# Editing a nanobody against molybdopterin oxidoreductase

The target is molybdopterin oxidoreductase from Bacillota, possibly a single domain of it: MVQMTCPVCKNRCLLTVEQNGSDILVQGNKCARGELHAREELEGKSKIVTYHASTCFEQVPSVEVKTTSIVPTELVFRLIRLIKKEKITRPMARGEVLLHHPLGLETDVVIDSDALEHLS

The starting nanobody, numbered sequentially along its chain: QVQLQESGGGLVQAGGSLRLSCAASERLSSILSIGWYRQAPGKEREFVATISSEDNMYYADSVKGRFTISRDNAKNTVYLQMNSLKPEDTAVYYCAALVLEYDYYYEYWGQGTQVTVSS

Predicted starting complex, target first:
């Protein structure tokens, strides 16, 4: 699992983790409060964006996508609207680029699922 | 879940000014970003300006230098100050908010307010 912003604890306490083997793991910090502060600081200014893009395949009507780097928070709404306009019409592998440098950002939006690979 | 109410639209002469307001039903700190889109008759809705929860701002090229977005957290209100208005700015202006909850993005839209700029 790529970096996923996951809510959290009972009210607002959220730890976000990047890990393939576990659902959530926070890396690089030394305590829970430090993790929370760093995450809130990061999410308030920029974040990895995950979303679903539509496909023309009945078996897989949507597929997960993500940005390859962080996106300024003020641009996330516009980015989401661009992803909503996409319709995937061919098999695409995990990591394949759906949108290159959208909004002029130094990031791509890539496929984050194997579901379309298995169609062939 | 988030209700947005626009106000401040109207008729104005070219070169004039208007200030739009958008009152939100939730605290602005709980909204990832909030801003303005506009739609002229027969055209697609287009981006105008946005402000993030951290007061980072972004503007469409067509309005840079003429429009200013701001917010007042105490009033849960976002403003769009529109100066040097042109007939091309005539449109319905919509307030829009993006909320992120449990890895899902929710869009909320206001009803829109008409801005008409006469030549």
């Amino acid at each position: 699992m790529v970096q996923m912003t996951c809510p959290v604890c009972k009210n607002r306490c959220l730890l976000t983790v990047e890990q393939n083997g576990s659902d959530i793991l926070v890396q690089g910090n030394k305590c829970a409060r430090g993790e929370l502060h760093a995450r809130e600081e990061l999410e308030g200014k920029s974040k990895i964006v995950t979303y679903h893009a539509s496909t023309c395949f009945e078996q897989v009507p949507s597929v997960e996508v993500k940005t390859t780097s962080i996106v300024p928070t003020e641009l996330v709404f516009r980015l989401i609207r661009l992803i909503k306009k996409e319709k995937i019409t061919r098999p695409m592998a995990r990591g394949e680029v759906l949108l290159h440098h959208p909004l002029g950002l130094e990031t791509d939006v890539v496929i984050d699922s194997d579901a379309l690979e298995h169609l062939s | 879940q988030v209700q947005l109410q626009e106000s401040g639209g109207g008729l104005v002469q070219a070169g004039g000014s208007l200030r739009l307001s958008c009152a939100a039903s939730e605290r602005l700190s709980s909204i990832l970003s909030i801003g303005w889109y506009r739609q002229a008759p027969g055209k697609e809705r287009e981006f105008v300006a946005t402000i993030s929860s951290e007061d980072n701002m972004y503007y469409a090229d067509s309005v840079k230098g003429r429009f200013t977005i701001s917010r007042d957290n105490a009033k849960n209100t976002v403003y769009l100050q529109m100066n040097s208005l042109k007939p091309e700015d005539t449109a319905v202006y919509y307030c829009a908010a993006l909320v992120l909850e449990y890895d899902y993005y929710y869009e909320y839209w206001g009803q829109g307010t008409q801005v008409t700029v006469s030549s």

All structures and binding effects described here, however plausible, are computed rather than measured.

## Design 1: S33N and Y105G

The starting nanobody, our current lead, receives S33N in CDR1 and Y105G in CDR3. It has no reliable placement on the target, so the old residues' contacts are unknown.

The design underperforms in silico and is set aside. Its placement is also uncertain, leaving no contacts to explain the result.

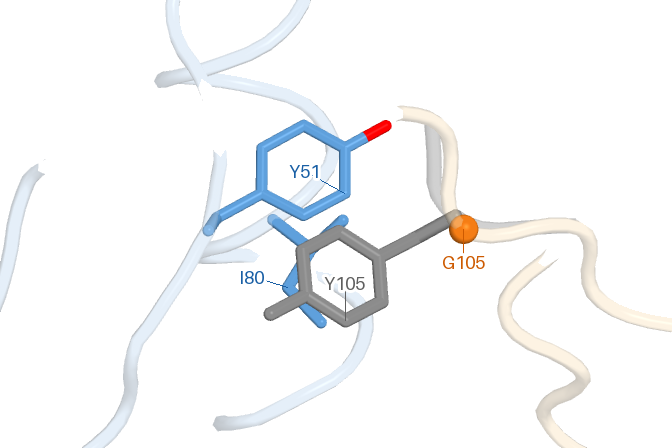
Y105G near target Y51 and I80, with the old side chain gray, the new one orange and target residues blue. Dashes in these pictures mark polar contacts in a single prediction; the text goes by what most predictions agree on, which may be fewer bonds.

## Design 2: S52I and Y102L

S52I in CDR2 and Y102L in CDR3 replace hydroxyl-bearing residues, whose partners are unknown, with aliphatic ones.

Predicted affinity falls, and the starting nanobody remains the current lead. No dependable binding mode emerges to suggest why.

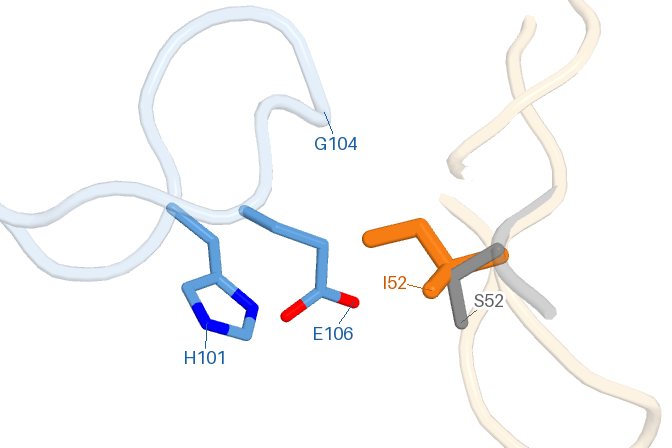
S52I beside target H101, G104 and E106.

## Design 3: Y102G and Y105I

Y102G and Y105I remove aromatic rings from CDR3, neither with an assignable contact.

The pair is predicted to diminish binding and is dropped. The modelled complex is still too uncertain to interpret.

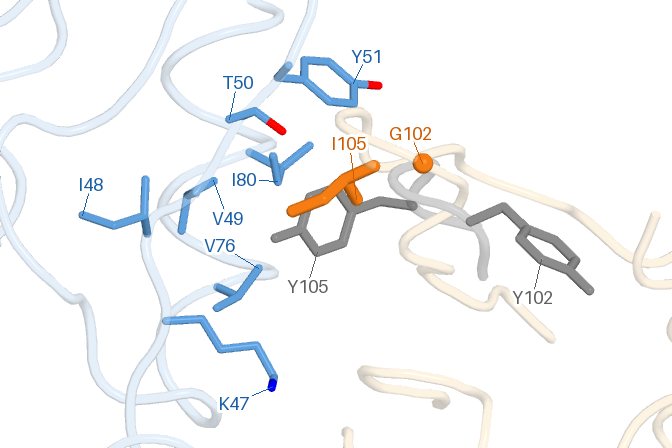
Y105I and Y102G with target V49, Y51, V76 and I80.

## Design 4: M57T and E101R

M57T shortens a CDR2 side chain, and E101R reverses a charge in CDR3. Neither old residue has known partners.

This design outperforms the starting nanobody in silico and becomes the current lead, carrying both edits forward. It adopts a credible binding mode, yet neither T57 nor R101 touches the target consistently. The benefit may be indirect, through loop shape or overall charge, and cannot be assigned to either edit.

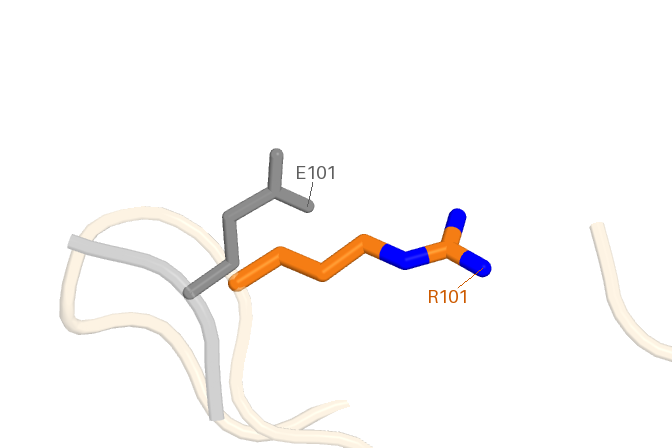
E101R, with no target residue near enough to draw.

## Design 5: N56Y and Y58M

Both edits lie in CDR2. N56Y enlarges a residue resting against target E74, while Y58M replaces a ring contacting target L75.

Predicted affinity falls sharply, so neither is kept. The nanobody loses its defined placement, perhaps through crowding at position 56, loss of the ring at 58, or both.

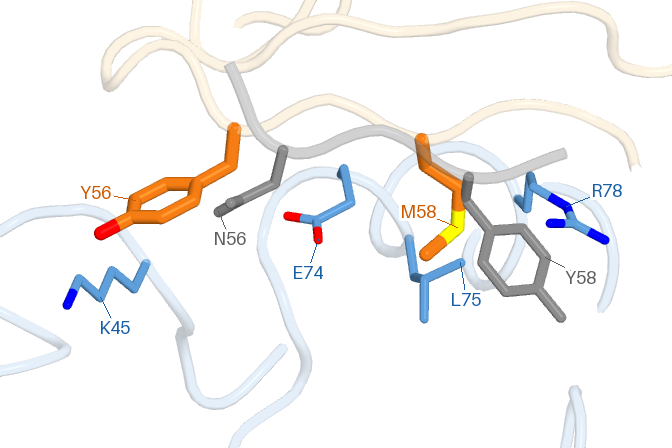
Y58M and N56Y with target K45, E74, L75 and R78.

## Design 6: N56G and Y105V

N56G removes the CDR2 side chain that meets target E74. Y105V shrinks a CDR3 tyrosine lying across target V49, Y51, V76 and I80.

The design greatly underperforms the current lead in silico and cannot be placed reliably. Valine may be too short to cover that hydrophobic patch, although its effect is not separated from the glycine's.

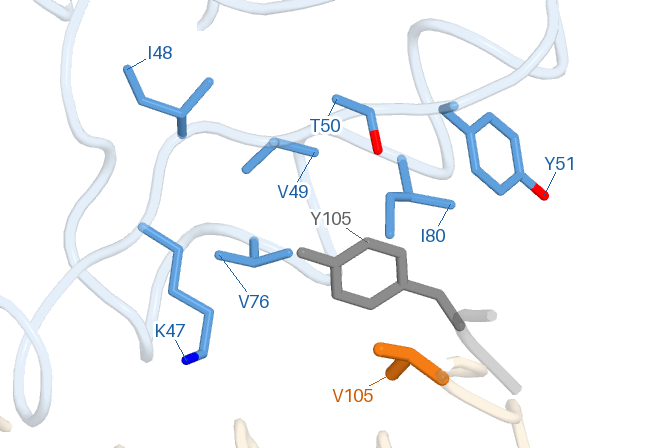
Y105V facing target V49, Y51, V76 and I80.

## Design 7: E54R, N56G and E107D

In CDR2, E54R and N56G alter residues touching target G44 and E74, respectively. In CDR3, E107D shortens a glutamate that lies against target F77 and forms salt bridges with R81 and K84.

These edits are predicted to diminish binding severely and are discarded. No trustworthy complex remains. Aspartate may not reach the basic partners, or the new arginine may be repelled by target K45.

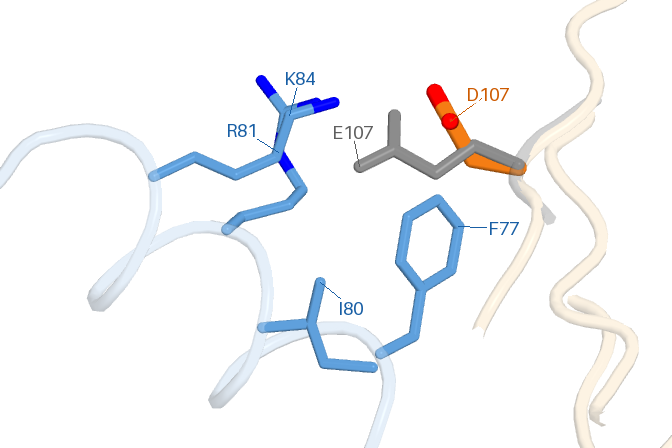
E107D with target F77, I80, R81 and K84.

## Design 8: E54V and N56G

E54V replaces the CDR2 glutamate beside target G44 with a compact hydrophobic residue. N56G removes the nearby side chain contacting target E74.

Predicted affinity rises substantially, making this the current lead with both edits retained. Binder V54 sits against G44 and K45 in a target loop, while binder G56 only grazes target E74. Removing an acid near target E43 and E74 may ease repulsion, and glycine may let CDR2 turn more comfortably. N56G also appears in designs 6 and 7, so it does not guarantee a gain.

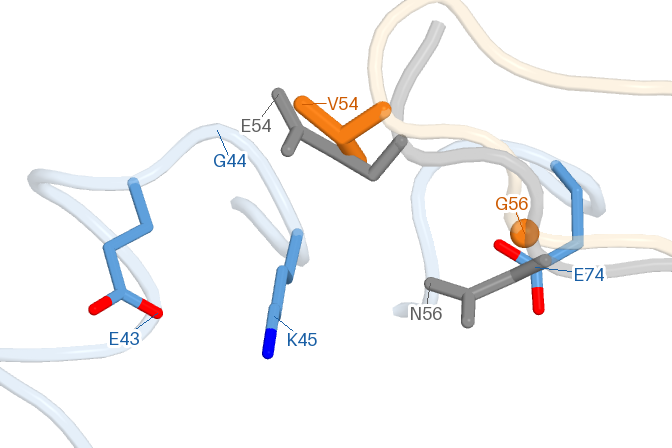
E54V and N56G with target E43, G44, K45 and E74.

## Design 9: G56N and L100M

G56N restores asparagine where the CDR2 glycine skims target E74. L100M changes a CDR3 leucine in light contact with target K47.

In silico, the design underperforms by a wide margin, and the current lead stands. Binder N56 again rests on target E74, M100 brushes target K47, and binder L32 gains contact with target V76. Added contact thus need not improve a prediction. The result fits a backbone preference for glycine at 56, though L100M could contribute.

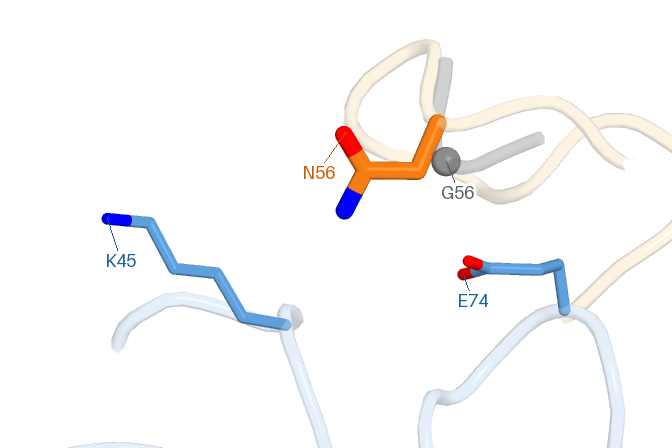
G56N beside target K45 and E74.

## Design 10: S52L and E107Y

S52L enlarges a CDR2 serine set against target T73 and E74. E107Y replaces the CDR3 glutamate that touches target F77 and pairs with R81 and K84.

A steep fall in predicted affinity rules out the pair, and the binding mode becomes uncertain. Tyrosine cannot form the salt bridges, and leucine may overfill the serine's space.

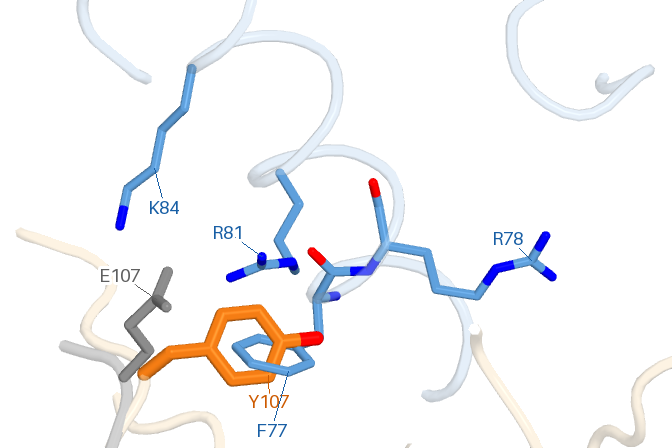
E107Y with target F77, R78, R81 and K84.

## Design 11: Y58E and L100I

Y58E puts an acid where a CDR2 ring meets target L75. L100I shifts the branching of the CDR3 residue grazing target K47.

The combination is predicted to diminish binding greatly and is not retained. Without a reliable structure, the cause is unclear: glutamate may fit poorly here, or isoleucine may disturb CDR3.

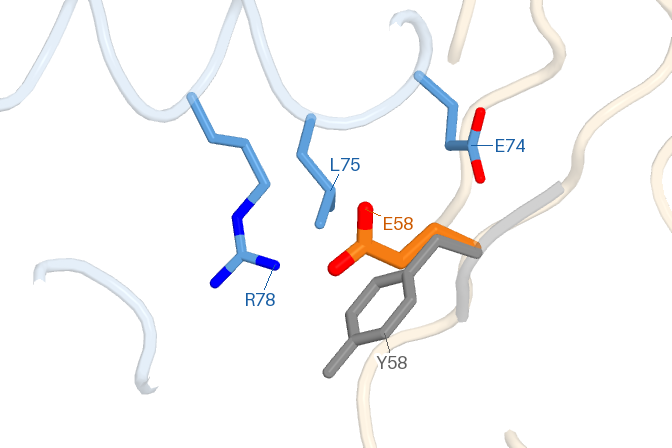
Y58E near target E74, L75 and R78.

## Design 12: L98Y and Y105L

L98Y and Y105L exchange side chains within CDR3. Both old residues contact target V76 and I80, with L98 also reaching target F77 and Y105 reaching target V49 and Y51.

The swap heavily underperforms the current lead in silico, with no convincing placement. Since composition is unchanged, shape probably matters: a ring may crowd position 98, while leucine may cover too little at 105.

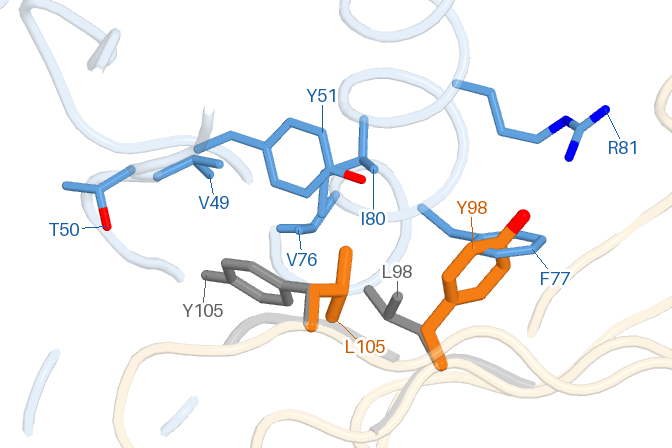
Y105L and L98Y with target V49, Y51, V76, F77 and I80.

## Design 13: S52R and Y105R

S52R puts arginine at the CDR2 contact with target T73 and E74. Y105R does likewise where CDR3 covers target V49, Y51, V76 and I80.

Predicted affinity falls far below the current lead's, and the complex is poorly defined. Burying a charge on a hydrophobic patch is probably costly, and position 52 may lack room.

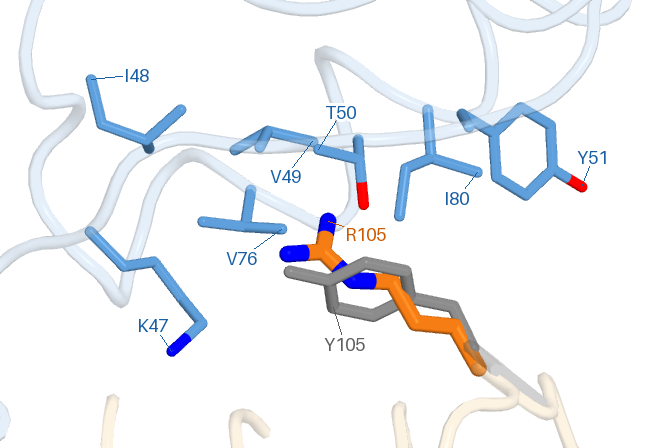
Y105R facing target V49, Y51, V76 and I80.

## Design 14: L32Y and V54Y

L32Y alters the CDR1 leucine touching target T73, and V54Y alters the CDR2 valine against target G44 and K45.

Together they are predicted to diminish binding markedly, and neither carries forward. New contacts cannot be trusted, but either ring could be too bulky for its site.

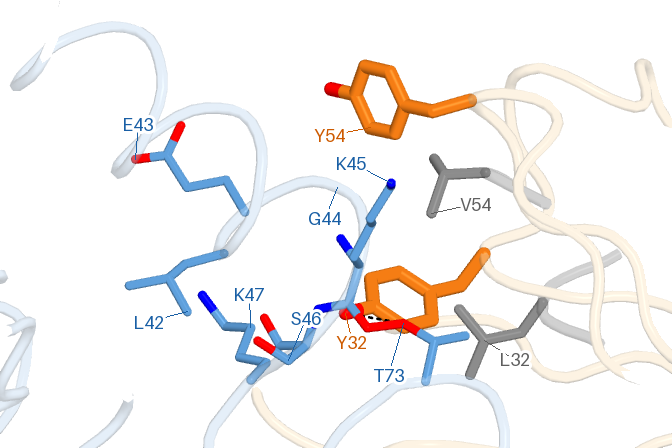
L32Y and V54Y with target G44, K45, K47 and T73.

## Design 15: T50V and L98Y

T50V replaces a hydroxyl with a methyl group on the CDR2 residue contacting target E74. L98Y enlarges the CDR3 leucine nestled against target V76, F77 and I80.

The design strongly underperforms the current lead in silico and has no settled orientation. Sharing L98Y with design 12 strengthens the suspicion of crowding, although neither design isolates that edit.

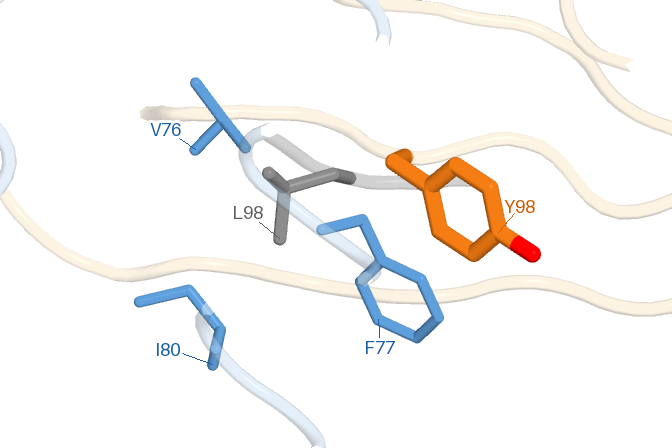
L98Y against target V76, F77 and I80.

## Design 16: V54D, D55G and T57I

V54D, D55G and T57I all fall in CDR2. Beforehand, V54 contacts target G44 and K45, binder D55 has no consistent partner, and binder T57 brushes target E74.

Predicted affinity falls steeply, leaving the current lead unchanged. Binder D54 still touches target K45 but loses G44 and lies close to the like charge of target E74. Contacts at the other edited positions stay as they were, so repulsion is a plausible cause.

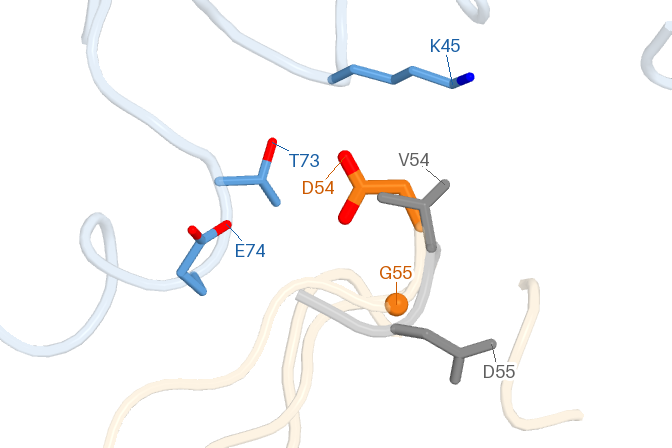
V54D and D55G with target K45, T73 and E74.

## Design 17: L32F, Y105T and E107A

L32F enlarges the CDR1 contact with target T73. In CDR3, Y105T removes the ring covering target V49, Y51, V76 and I80, while E107A removes the acid engaging target F77, R81 and K84.

The design underperforms severely in silico and is discarded. It cannot be positioned with confidence, plausibly because it gives up both hydrophobic coverage and salt bridges.

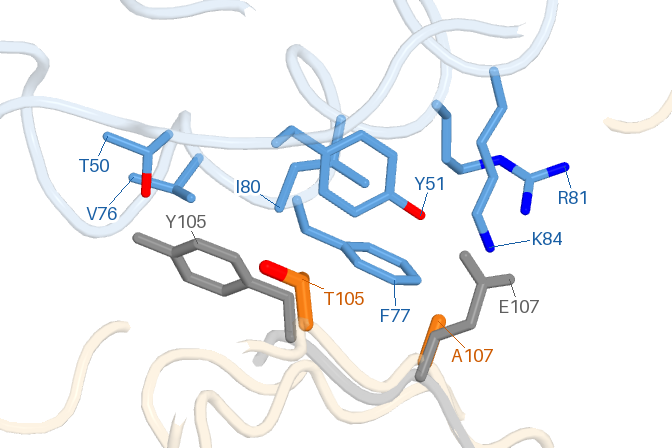
Y105T and E107A with target Y51, V76, F77, I80, R81 and K84.

## Design 18: Y58G and L98D

Y58G removes the CDR2 side chain touching target L75. L98D introduces an acid where CDR3 meets target V76, F77 and I80.

The edits are predicted to diminish binding sharply and are left behind. No clear binding mode survives. Aspartate would probably shed water without finding a polar partner, while glycine offers target L75 little surface.

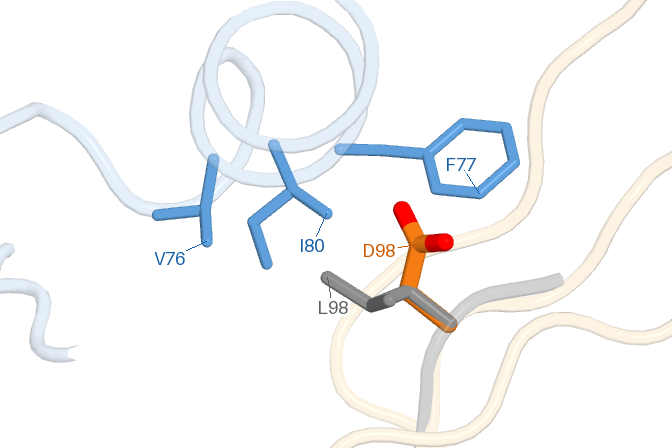
L98D beside target V76, F77 and I80.

## Design 19: Y58D, Y102G and Y106E

Y58D replaces the CDR2 tyrosine against target L75. Y102G and Y106E replace CDR3 tyrosines that make no lasting target contact.

The combination is predicted to boost binding and becomes the current lead. Binder D58 keeps contact with target L75 and adds a salt bridge to target R78, while binder G102 and E106 have no steady partners. The bridge is a plausible contributor, but it is not isolated. Glutamate at 58 accompanied a large loss in design 11, so side-chain length or the companion edits probably matter too.

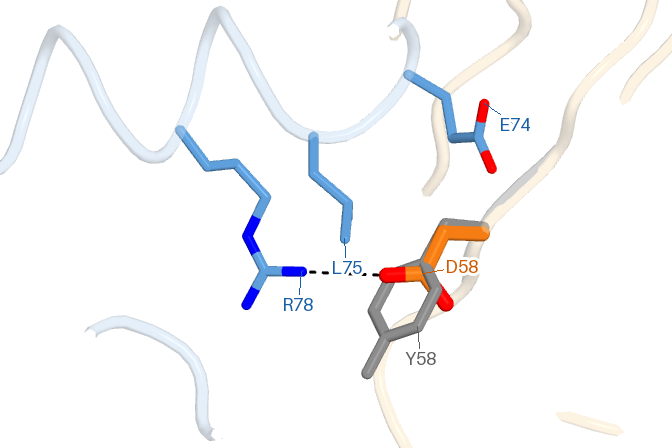
Y58D with target E74, L75 and R78.

## The resulting nanobody

The best design overall is design 19: QVQLQESGGGLVQAGGSLRLSCAASERLSSILSIGWYRQAPGKEREFVATISSVDGTDYADSVKGRFTISRDNAKNTVYLQMNSLKPEDTAVYYCAALVLRGDYYEEYWGQGTQVTVSS

It carries E54V, N56G, M57T, Y58D, E101R, Y102G and Y106E. It far outperforms the starting nanobody in silico, although confidence in its predicted interface is moderate.

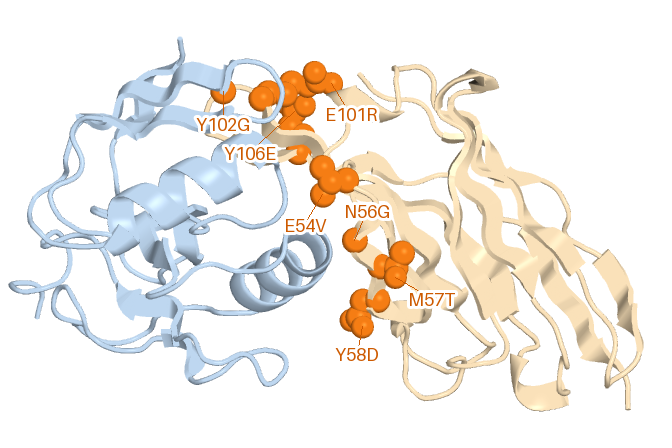
The whole complex, with the target pale blue, the binder pale orange and side chains that differ from the start as orange spheres.

## What this target wants from a binder

The predictions favor hydrophobic coverage of the target helix bearing V76, F77 and I80. Binder L98 sits on these residues, and binder Y105 extends the coverage to target V49 and Y51. Binder A96 and framework Y37 and W109 also meet target F77, while framework F47 meets target R78, though these positions were never varied.

Beside that patch, the predictions favor acids that reach the target's basic side chains: glutamate at binder 107 for target R81 and K84, and aspartate at binder 58 for target R78.

Around target G44, K45, T73 and E74, the favored binder residues are small or aliphatic: L32, T50, S52, V54 and G56.

The predictions argue against bulk at binder 52, aromatic rings at 32, 54 or 98, charge at 54, 98 or 105, and replacing Y105 or E107. Because every design combines edits, each of these preferences remains an inference.